# Antibody Fv changes against lysozyme from Frateuria sp. Soil773

Target lysozyme (residues written without a prefix): MFSDRIADAEHAVRRAVAGRELTQEQFDAAVAFVYNTGAHSARALAPANYGRMDEVARNIRQYVHGCPRDRQGHTVGPYRVSAGLVQRRAREAAAFNGRMP

Starting Fv (heavy chain H: and light chain L:, each numbered sequentially): VH: DVQLQESGPSLVKPSQTLSLTCSVTGDSFTYLIWSWIRKFPGNRLEYMGYVSYRGYTSYNPSLKSRISITRDTSKNQYYLDLNSVTTEDTATYYCANTVLGYWGQGTLVTVSA VL: DIVLTQSPATLSVTPGNSVSLSCRASQSVDGYLHWYQQKSHESPRLLIKAASTRASGIPSRFSGSGSGTDFTLSINSVETEDFGMYFCQQIYSPLFTFGGGTKLEIK

Folding the sequences together gives this model.
């Protein structure tokens, strides 16, 4: 189950960045991002093909909205900024800036 | 800008190996994916395969037993070897990064006795 | 293997008229589709990236649309320099296959 979802995220990353090889740090961060947000989010990575890692970082930082969920996983609130996603996106985006926070 | 140039023989005999070189010059070729494409008489394009900067390859299944794509990062070159050629391998061969739109000029290779 | 079918195979047009070229994929490629132009004795030229984004230096009369399996290249007011071959290419799955091409020729 986890291996299937990880493989799907890896495939989505490789599709989005088909013209250039990512560093291992960048690839791992990209896979974590896509795994967490879904395959549709891999398009945020496309600027990496042109070496525009700053654009990738900016795109990743925009994926900070979600809906609150109950214990059964059902949506119970409005689509809003999540502080946890803000922090997670910042960690993932850092792989593309070449800087340590 | 990145510049690509194919080199190698223009005539190869059937059953021999077709070997071509792509020389890469210009800025920022590190980590790019490098591919070979051929254009047959009649204007059909075939994606033959690629090699990554780290040496990972992907080959067209129709060519998988005959094709090898390799690279030498110290020379900024990458290579095509196509074994056991026939007249059906007559084509113009391009080295390229088709995702980014970088193409060499192409080289016509004729396979003839 | 993802097969791309281009239609029509040949399209005859009078300069100044507009045309649309079709590319259909055997399975979804999302938006991972390029359009290339190739004139006689030249290397292919990237026109449209990722279904709808014009490549650098491409005139605005070229535009792309579509997603999934159905894609269109539109040329508004064809100019004489536009005649030649047009190819779609999927970049969704390794073995980045090309369509069979559409030849755009003067009517």
């Amino acid at each position: 189950m986890f291996s299937d979802r990880i493989a799907d995220a890896e495939h989505a990353v490789r599709r989005a960045v088909a013209g250039r090889e990512l560093t291992q740090e960048q690839f791992d961060a990209a896979v974590a991002f896509v795994y967490n947000t879904g395959a549709h989010s891999a398009r945020a990575l496309a600027p990496a093909n042109y070496g525009r890692m700053d654009e990738v970082a900016r795109n990743i930082r925009q994926y900070v909205h979600g809906c609150p969920r109950d214990r059964q996983g059902h949506t119970v609130g409005p689509y809003r900024v999540s502080a946890g996603l803000v922090q997670r996106r910042a960690r993932e985006a850092a792989a593309f800036n070449g800087r340590m926070p | 800008d990145v510049q690509l140039q194919e080199s190698g023989p223009s005539l190869v005999k059937p059953s021999q190996t077709l070997s071509l070189t792509c020389s890469v010059t210009g800025d920022s070729f590190t980590y790019l994916i490098w591919s070979w494409i051929r254009k047959f008489p009649g204007n059909r394009l075939e994606y033959m395969g690629y090699v990554s900067y780290r040496g990972y390859t992907s080959y067209n299944p129709s060519l998988k037993s005959r094709i090898s794509i390799t690279r030498d990062t110290s020379k900024n070159q990458y290579y095509l070897d196509l074994n056991s050629v026939t007249t059906e391998d007559t084509a113009t061969y391009y080295c390229a990064n088709t995702v980014l739109g970088y193409w060499g000029q192409g080289t016509l290779v004729t396979v003839s006795a | 293997d993802i097969v791309l079918t281009q239609s029509p195979a040949t399209l005859s047009v009078t300069p100044g008229n507009s045309v649309s070229l079709s590319c259909r994929a055997s399975q979804s490629v999302d938006g991972y589709l390029h359009w290339y132009q190739q004139k006689s004795h030249e290397s292919p030229r990237l026109l449209i990236k990722a279904a709808s984004t014009r490549a650098s230096g491409i005139p605005s009369r070229f535009s792309g649309s579509g997603s999934g399996t159905d894609f269109t290249l539109s040329i508004n007011s064809v100019e004489t320099e536009d005649f030649g071959m047009y190819f779609c290419q999927q970049i969704y799955s390794p073995l980045f296959t090309f369509g069979g091409g559409t030849k755009l020729e003067i009517k």

All structures and binding outcomes here come from prediction, not measurement.

## Trial 1: L:Y92R

The L:Y92R variant should bind the target far less tightly than the starting design, which is the first template. L:Y92, in CDR-L3, lies against target R15 and hydrogen-bonds to it through its own backbone. With arginine there, no reliable complex is predicted. Replacing an aromatic ring with a positive charge beside R15 plausibly costs packing and adds repulsion. The change is dropped.

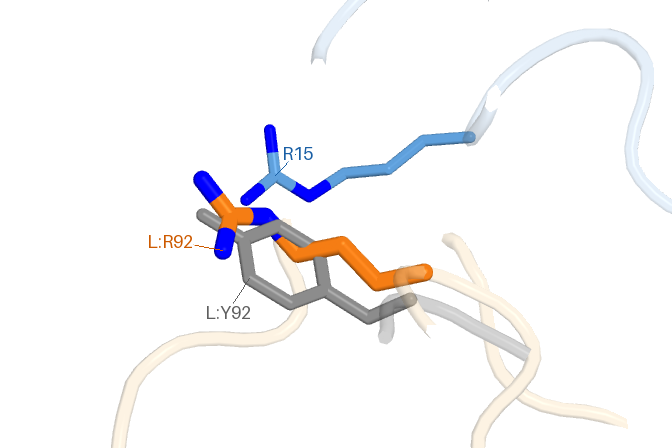
L:Y92R is overlaid on the template's pose beside target R15, with the old side chain gray, the new one orange and the target blue. Throughout, dashed lines are the polar contacts of just the one model drawn; a bond that most other predictions lack is treated as absent in the text.

## Trial 2: L:Y32G

The predicted binding outlook for L:Y32G is strongly negative. In the template, this CDR-L1 tyrosine rests on R15 and A16 in a target helix. Glycine leaves no side chain to cover them and may also loosen the loop, either of which could explain why the variant cannot be placed with confidence. L:Y32 stays.

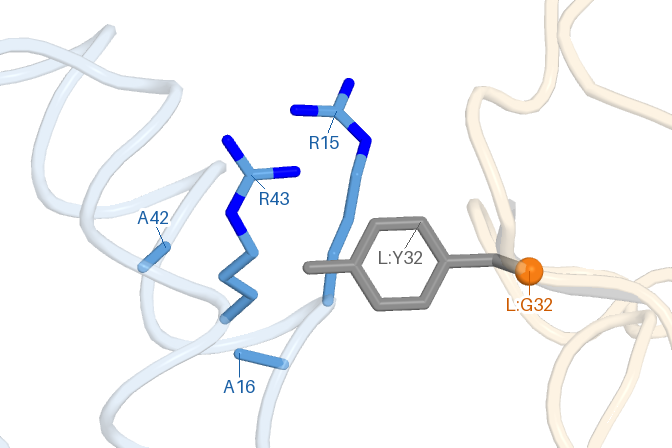
L:Y32G is overlaid on the template's pose near target R15, A16, A42 and R43.

## Trial 3: L:Y92E

The computed binding change for L:Y92E is a large decrease from the template. Glutamate could in principle pair with target R15, yet no dependable binding mode emerges. Since both charges fare badly here, the tyrosine's broad surface against R15 seems to matter more than charge. The template is unchanged.

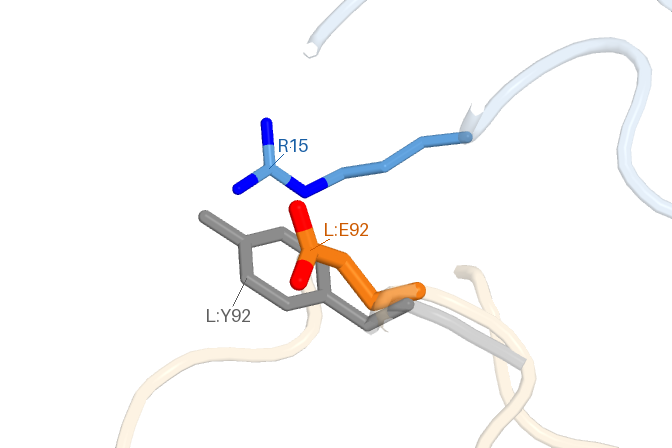
L:Y92E is superimposed on the template's pose next to target R15.

## Trial 4: H:Y56R

The H:Y56R mutant should bind the target more avidly than the template. H:Y56, in CDR-H2, only grazes E21 in a target loop, whereas arginine forms a salt bridge with it. The gain probably comes from turning a marginal contact into a charge pair, for which arginine has both the reach and the sign. H:Y56R joins the template.

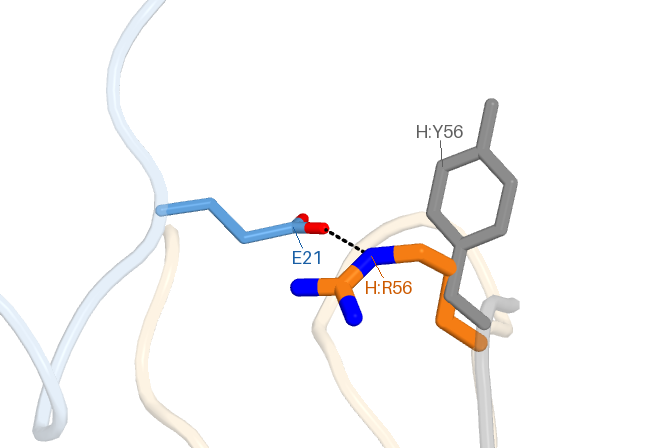
H:Y56R is shown with target E21.

## Trial 5: L:Y92I

When you put L:Y92I into the template, predicted affinity falls sharply. The tyrosine's packing and backbone hydrogen bond with target R15 give way to an uncertain pose. Hydrophobicity alone appears insufficient: isoleucine is short and branched, without the flat face that a ring offers an arginine. The change is not kept.

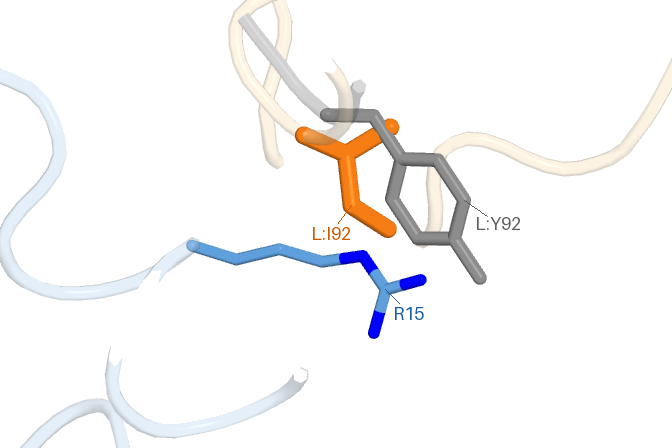
L:Y92I is overlaid on the template's pose beside target R15.

## Trial 6: H:I33L, H:N97D and L:Y92E

The variant with H:I33L, H:N97D and L:Y92E should bind far less tightly than the template. H:I33 in CDR-H1 sits against target G19 and shares a backbone hydrogen bond with it, while H:N97 in CDR-H3 bonds to the same glycine's backbone. L:Y92 covers R15. The variant has no trustworthy pose and is discarded. L:Y92E is already damaging alone, so the effects of the two heavy-chain changes remain unknown.

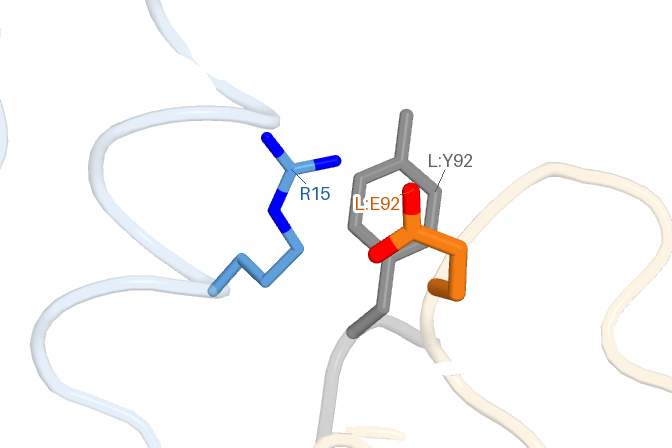
L:Y92E is shown with target R15.

## Trial 7: H:S28W, H:I33F and H:S52R

For H:S28W, H:I33F and H:S52R together, the modelled outlook is much poorer than for the template. Beforehand, H:S28 in CDR-H1 brushes target R20, H:I33 holds G19, and H:S52 in CDR-H2 nestles against E21 with a hydrogen bond. Afterwards the Fv finds no convincing position. All three side chains grow, so crowding around this target loop is a reasonable guess, though no single change can be blamed. None is kept.

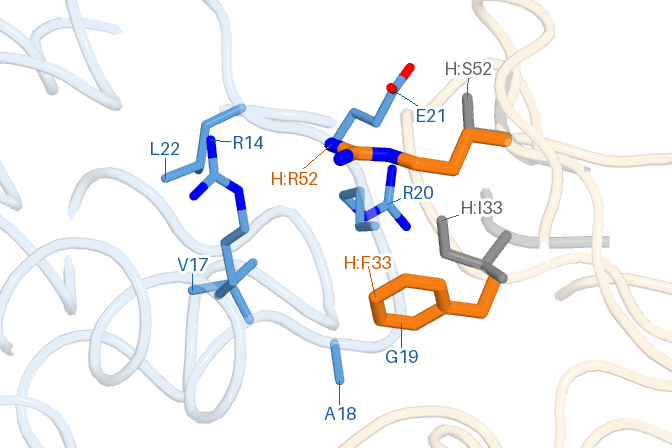
H:I33F and H:S52R are overlaid on the template's pose near target R14 and V17 through L22.

## Trial 8: H:F29Y, H:Y31R and L:I91L

The predicted binding change for H:F29Y, H:Y31R and L:I91L is an increase over the template. In CDR-H1, H:F29 has no consistent target contact, while tyrosine lightly meets R20 and Y50. H:R31 retains its predecessor's backbone hydrogen bond and packing with target E21, but leans on T23 instead of M100. In CDR-L3, L:L91 keeps a faint contact with R15 and loses one with A18. Elsewhere, H:R54 gives up its hydrogen bond to the backbone of target L22.

A positive side chain near acidic E21 may help, as may tyrosine's extra reach, but their contributions cannot be separated. All three changes enter the template.

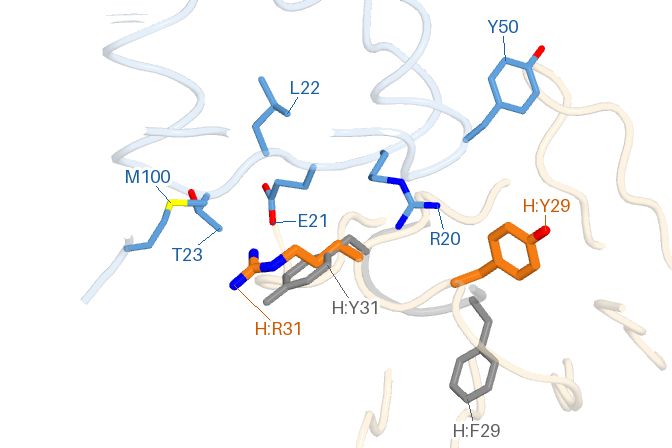
H:Y31R and H:F29Y are shown with target R20 through T23, Y50 and M100.

## Trial 9: H:V99I

The H:V99I mutant is expected to bind far less avidly than the template. Both side chains at this CDR-H3 position press against target A18 and G19, although H:I33 loses its packing with R20 in the variant. An extra carbon in a snug site might displace the target loop, but the contacts do not fully explain so large a drop. H:V99 stays.

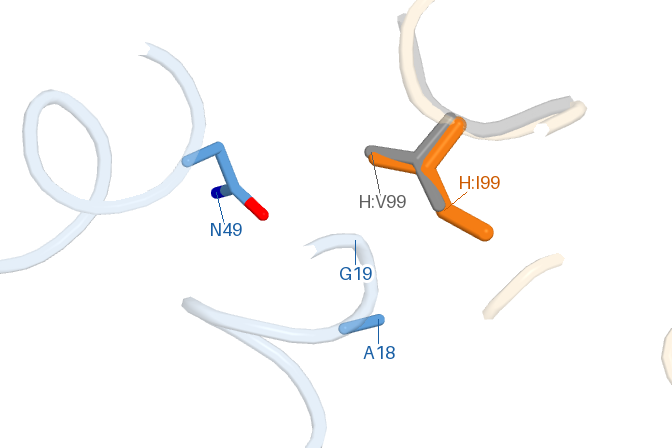
H:V99I is shown with target A18, G19 and N49.

## Trial 10: H:Y29Q, H:S52L and H:R54K

When you put H:Y29Q, H:S52L and H:R54K into the template, computed affinity falls steeply. H:Y29 skims target R20 and Y50, while H:S52 and H:R54 both lie against E21 and hydrogen-bond to it, the latter through its backbone. The variant yields no reliable complex. Leucine removes a hydroxyl and puts nonpolar bulk beside a carboxylate, which is one possible cause, but it is not tested alone. The set is dropped.

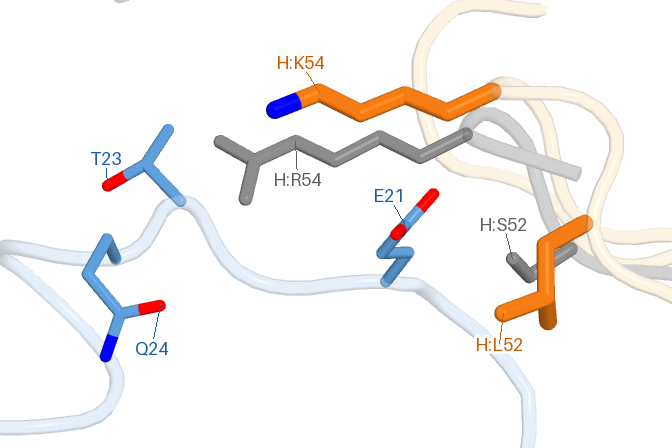
H:R54K and H:S52L are shown with target E21, T23 and Q24.

## Trial 11: H:Y29S and H:L100Q

The variant carrying H:Y29S and H:L100Q should bind much less tightly than the template. H:L100 in CDR-H3 rests on target N49 and Y50, and H:Y29 just reaches R20 and Y50. With both replaced, the binding mode becomes uncertain. Losing nonpolar surface around Y50 could be responsible, through either change or both. Neither is kept.

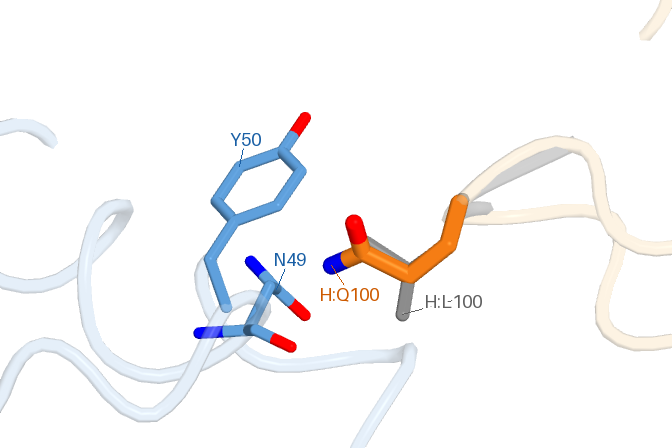
H:L100Q is overlaid on the template's pose beside target N49 and Y50.

## Trial 12: L:L91Y

The predicted binding outlook for L:L91Y is roughly neutral. Leucine grazes target R15, and tyrosine extends to A18 as well, but both contacts remain faint. The larger ring apparently adds little useful packing, so the template keeps L:L91.

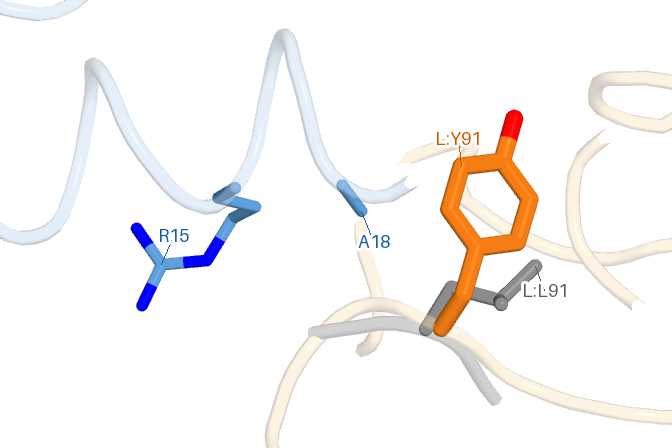
L:L91Y is shown with target R15 and A18.

## Trial 13: L:Y32Q

The modelled binding change for L:Y32Q is a large decrease from the template. Tyrosine lies firmly against target R15 and A16, whereas glutamine hardly reaches them. Together with the glycine result, this suggests that the helix needs a broad cover that a flexible polar chain cannot supply. L:Y32 stays.

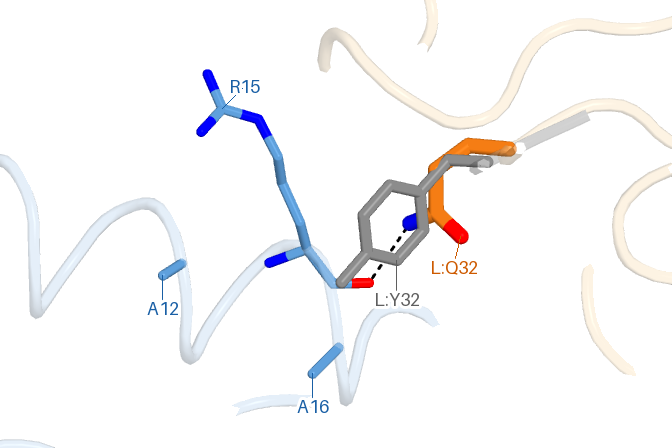
L:Y32Q is shown with target A12, R15 and A16.

## Trial 14: L:Y92I

The L:Y92I mutant, now built on the updated template, should bind far less avidly than that template. As in trial 5, removing the tyrosine that engages target R15 leaves no credible pose. The intervening changes do not seem to compensate for the missing ring, and the change is dropped again.

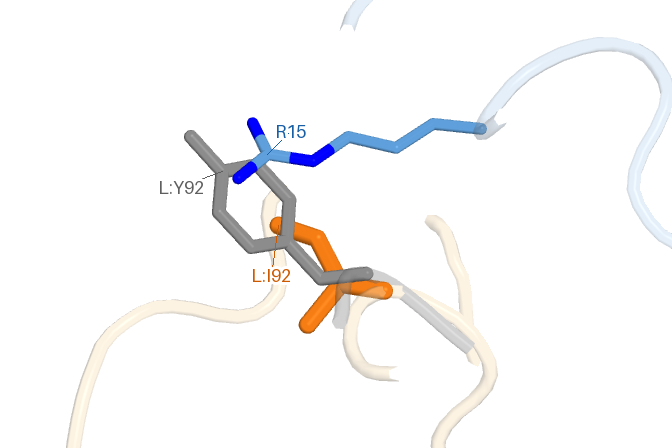
L:Y92I is shown with target R15.

## Trial 15: H:R54S

When you put H:R54S into the template, predicted affinity rises. The CDR-H2 arginine lies against target E21 and bonds to it through the backbone. Serine keeps that bond and replaces the packing with a side-chain hydrogen bond, while H:R31 also stops packing against E21. With H:R31 and H:R56 already nearby, a small hydroxyl donor may serve the carboxylate better than another positive charge. H:R54S is carried forward.

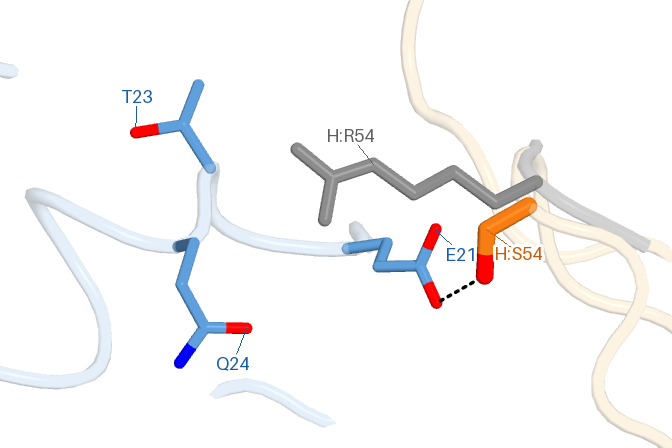
H:R54S is shown with target E21, T23 and Q24.

## Trial 16: L:L95N and L:F96R

The variant with L:L95N and L:F96R should bind more tightly than the template. In CDR-L3, neither L:L95 nor L:N95 makes a lasting target contact. L:F96 only brushes target A18, but arginine settles against it and hydrogen-bonds to its backbone. H:R56 also gains packing with R14. A long donor reaching an exposed backbone carbonyl is a plausible explanation, although an indirect effect of L:L95N cannot be excluded. Both changes join the template.

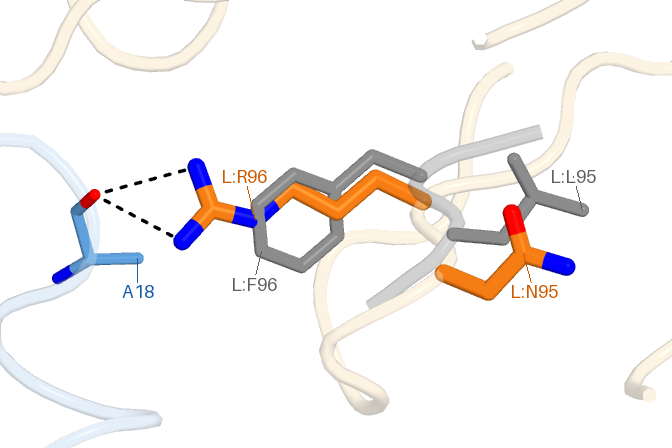
L:F96R and L:L95N are shown with target A18.

## Trial 17: L:L91F

For L:L91F, the computed binding outlook is about the same as the template's. Phenylalanine keeps leucine's light touch on target R15 and adds one on A18, while framework residue L:K49 loses its packing with Y50. As with tyrosine, a ring here seems tolerated without benefit. L:L91 stays.

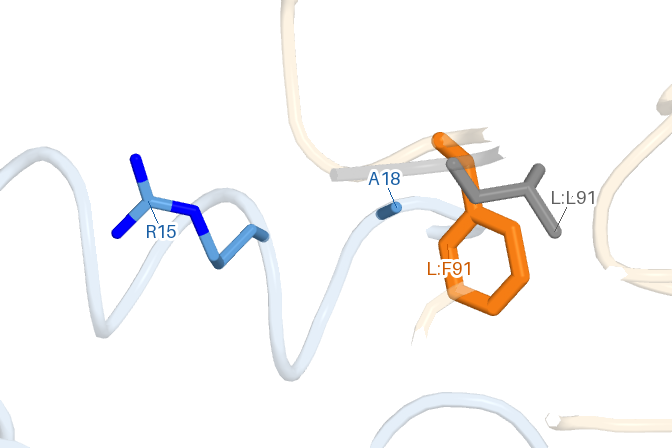
L:L91F is shown with target R15 and A18.

## Trial 18: H:I33V

The predicted binding change for H:I33V is essentially none. Valine preserves the backbone hydrogen bond with target G19 and the packing on G19 and R20, but no longer rests against E21. H:R56 also loses its salt bridge to E21. The preserved contacts may be the ones that matter most at this position, though it is unclear why the losses cost so little. The template keeps H:I33.

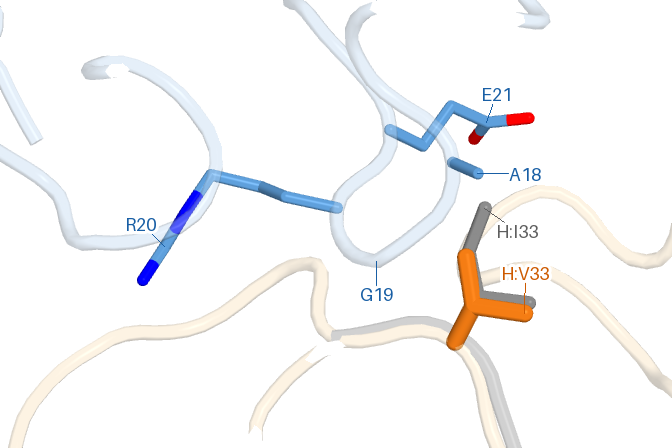
H:I33V is shown with target A18, G19, R20 and E21.

## Final design: H:F29Y, H:Y31R, H:R54S, H:Y56R, L:I91L, L:L95N and L:F96R

The best design is the template from trial 16. It is predicted to bind far better than the starting Fv, and its interface is modelled with confidence.

Final sequence: VH: DVQLQESGPSLVKPSQTLSLTCSVTGDSYTRLIWSWIRKFPGNRLEYMGYVSYSGRTSYNPSLKSRISITRDTSKNQYYLDLNSVTTEDTATYYCANTVLGYWGQGTLVTVSA VL: DIVLTQSPATLSVTPGNSVSLSCRASQSVDGYLHWYQQKSHESPRLLIKAASTRASGIPSRFSGSGSGTDFTLSINSVETEDFGMYFCQQLYSPNRTFGGGTKLEIK

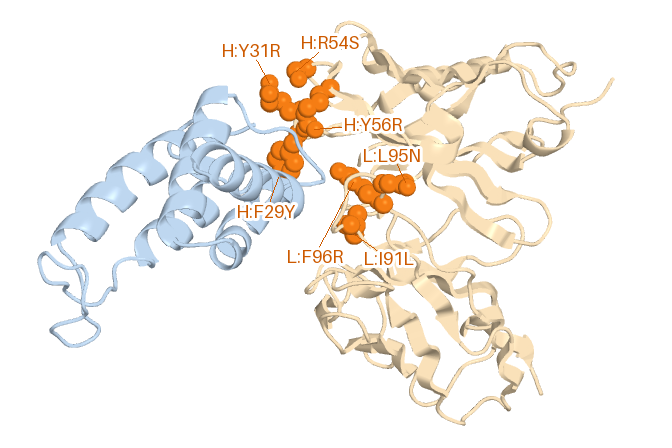
The final complex shows the target in pale blue, the binder in pale orange and the changed side chains as orange spheres.

## What this target wants from a binder

The predictions favor hydrogen-bond donors and well-placed positive charge around target E21. In the final model, H:S52 and H:S54 hydrogen-bond to it, and H:R31 and H:R56 form salt bridges.

They also favor a close fit to the target loop from A18 to L22, whose backbone bonds with H:R31, H:I33, H:N97 and L:R96. Compact branched side chains suit the packing here: isoleucine or valine at H:33, and valine at H:99.

On the target helices, they favor keeping tyrosines at L:32 and L:92 over R15, with L:Y32 also covering A16. H:L100, H:Y29 and L:K49 surround Y50, although their individual importance is untested. L:91 accepts leucine or an aromatic ring about equally.

The changes to avoid, by these predictions, are removing either of those light-chain rings, even for a complementary charge at L:92, and enlarging H:V99. Bulk at H:52 and a polar residue at H:100 are also suspect, but that evidence comes only from combined changes.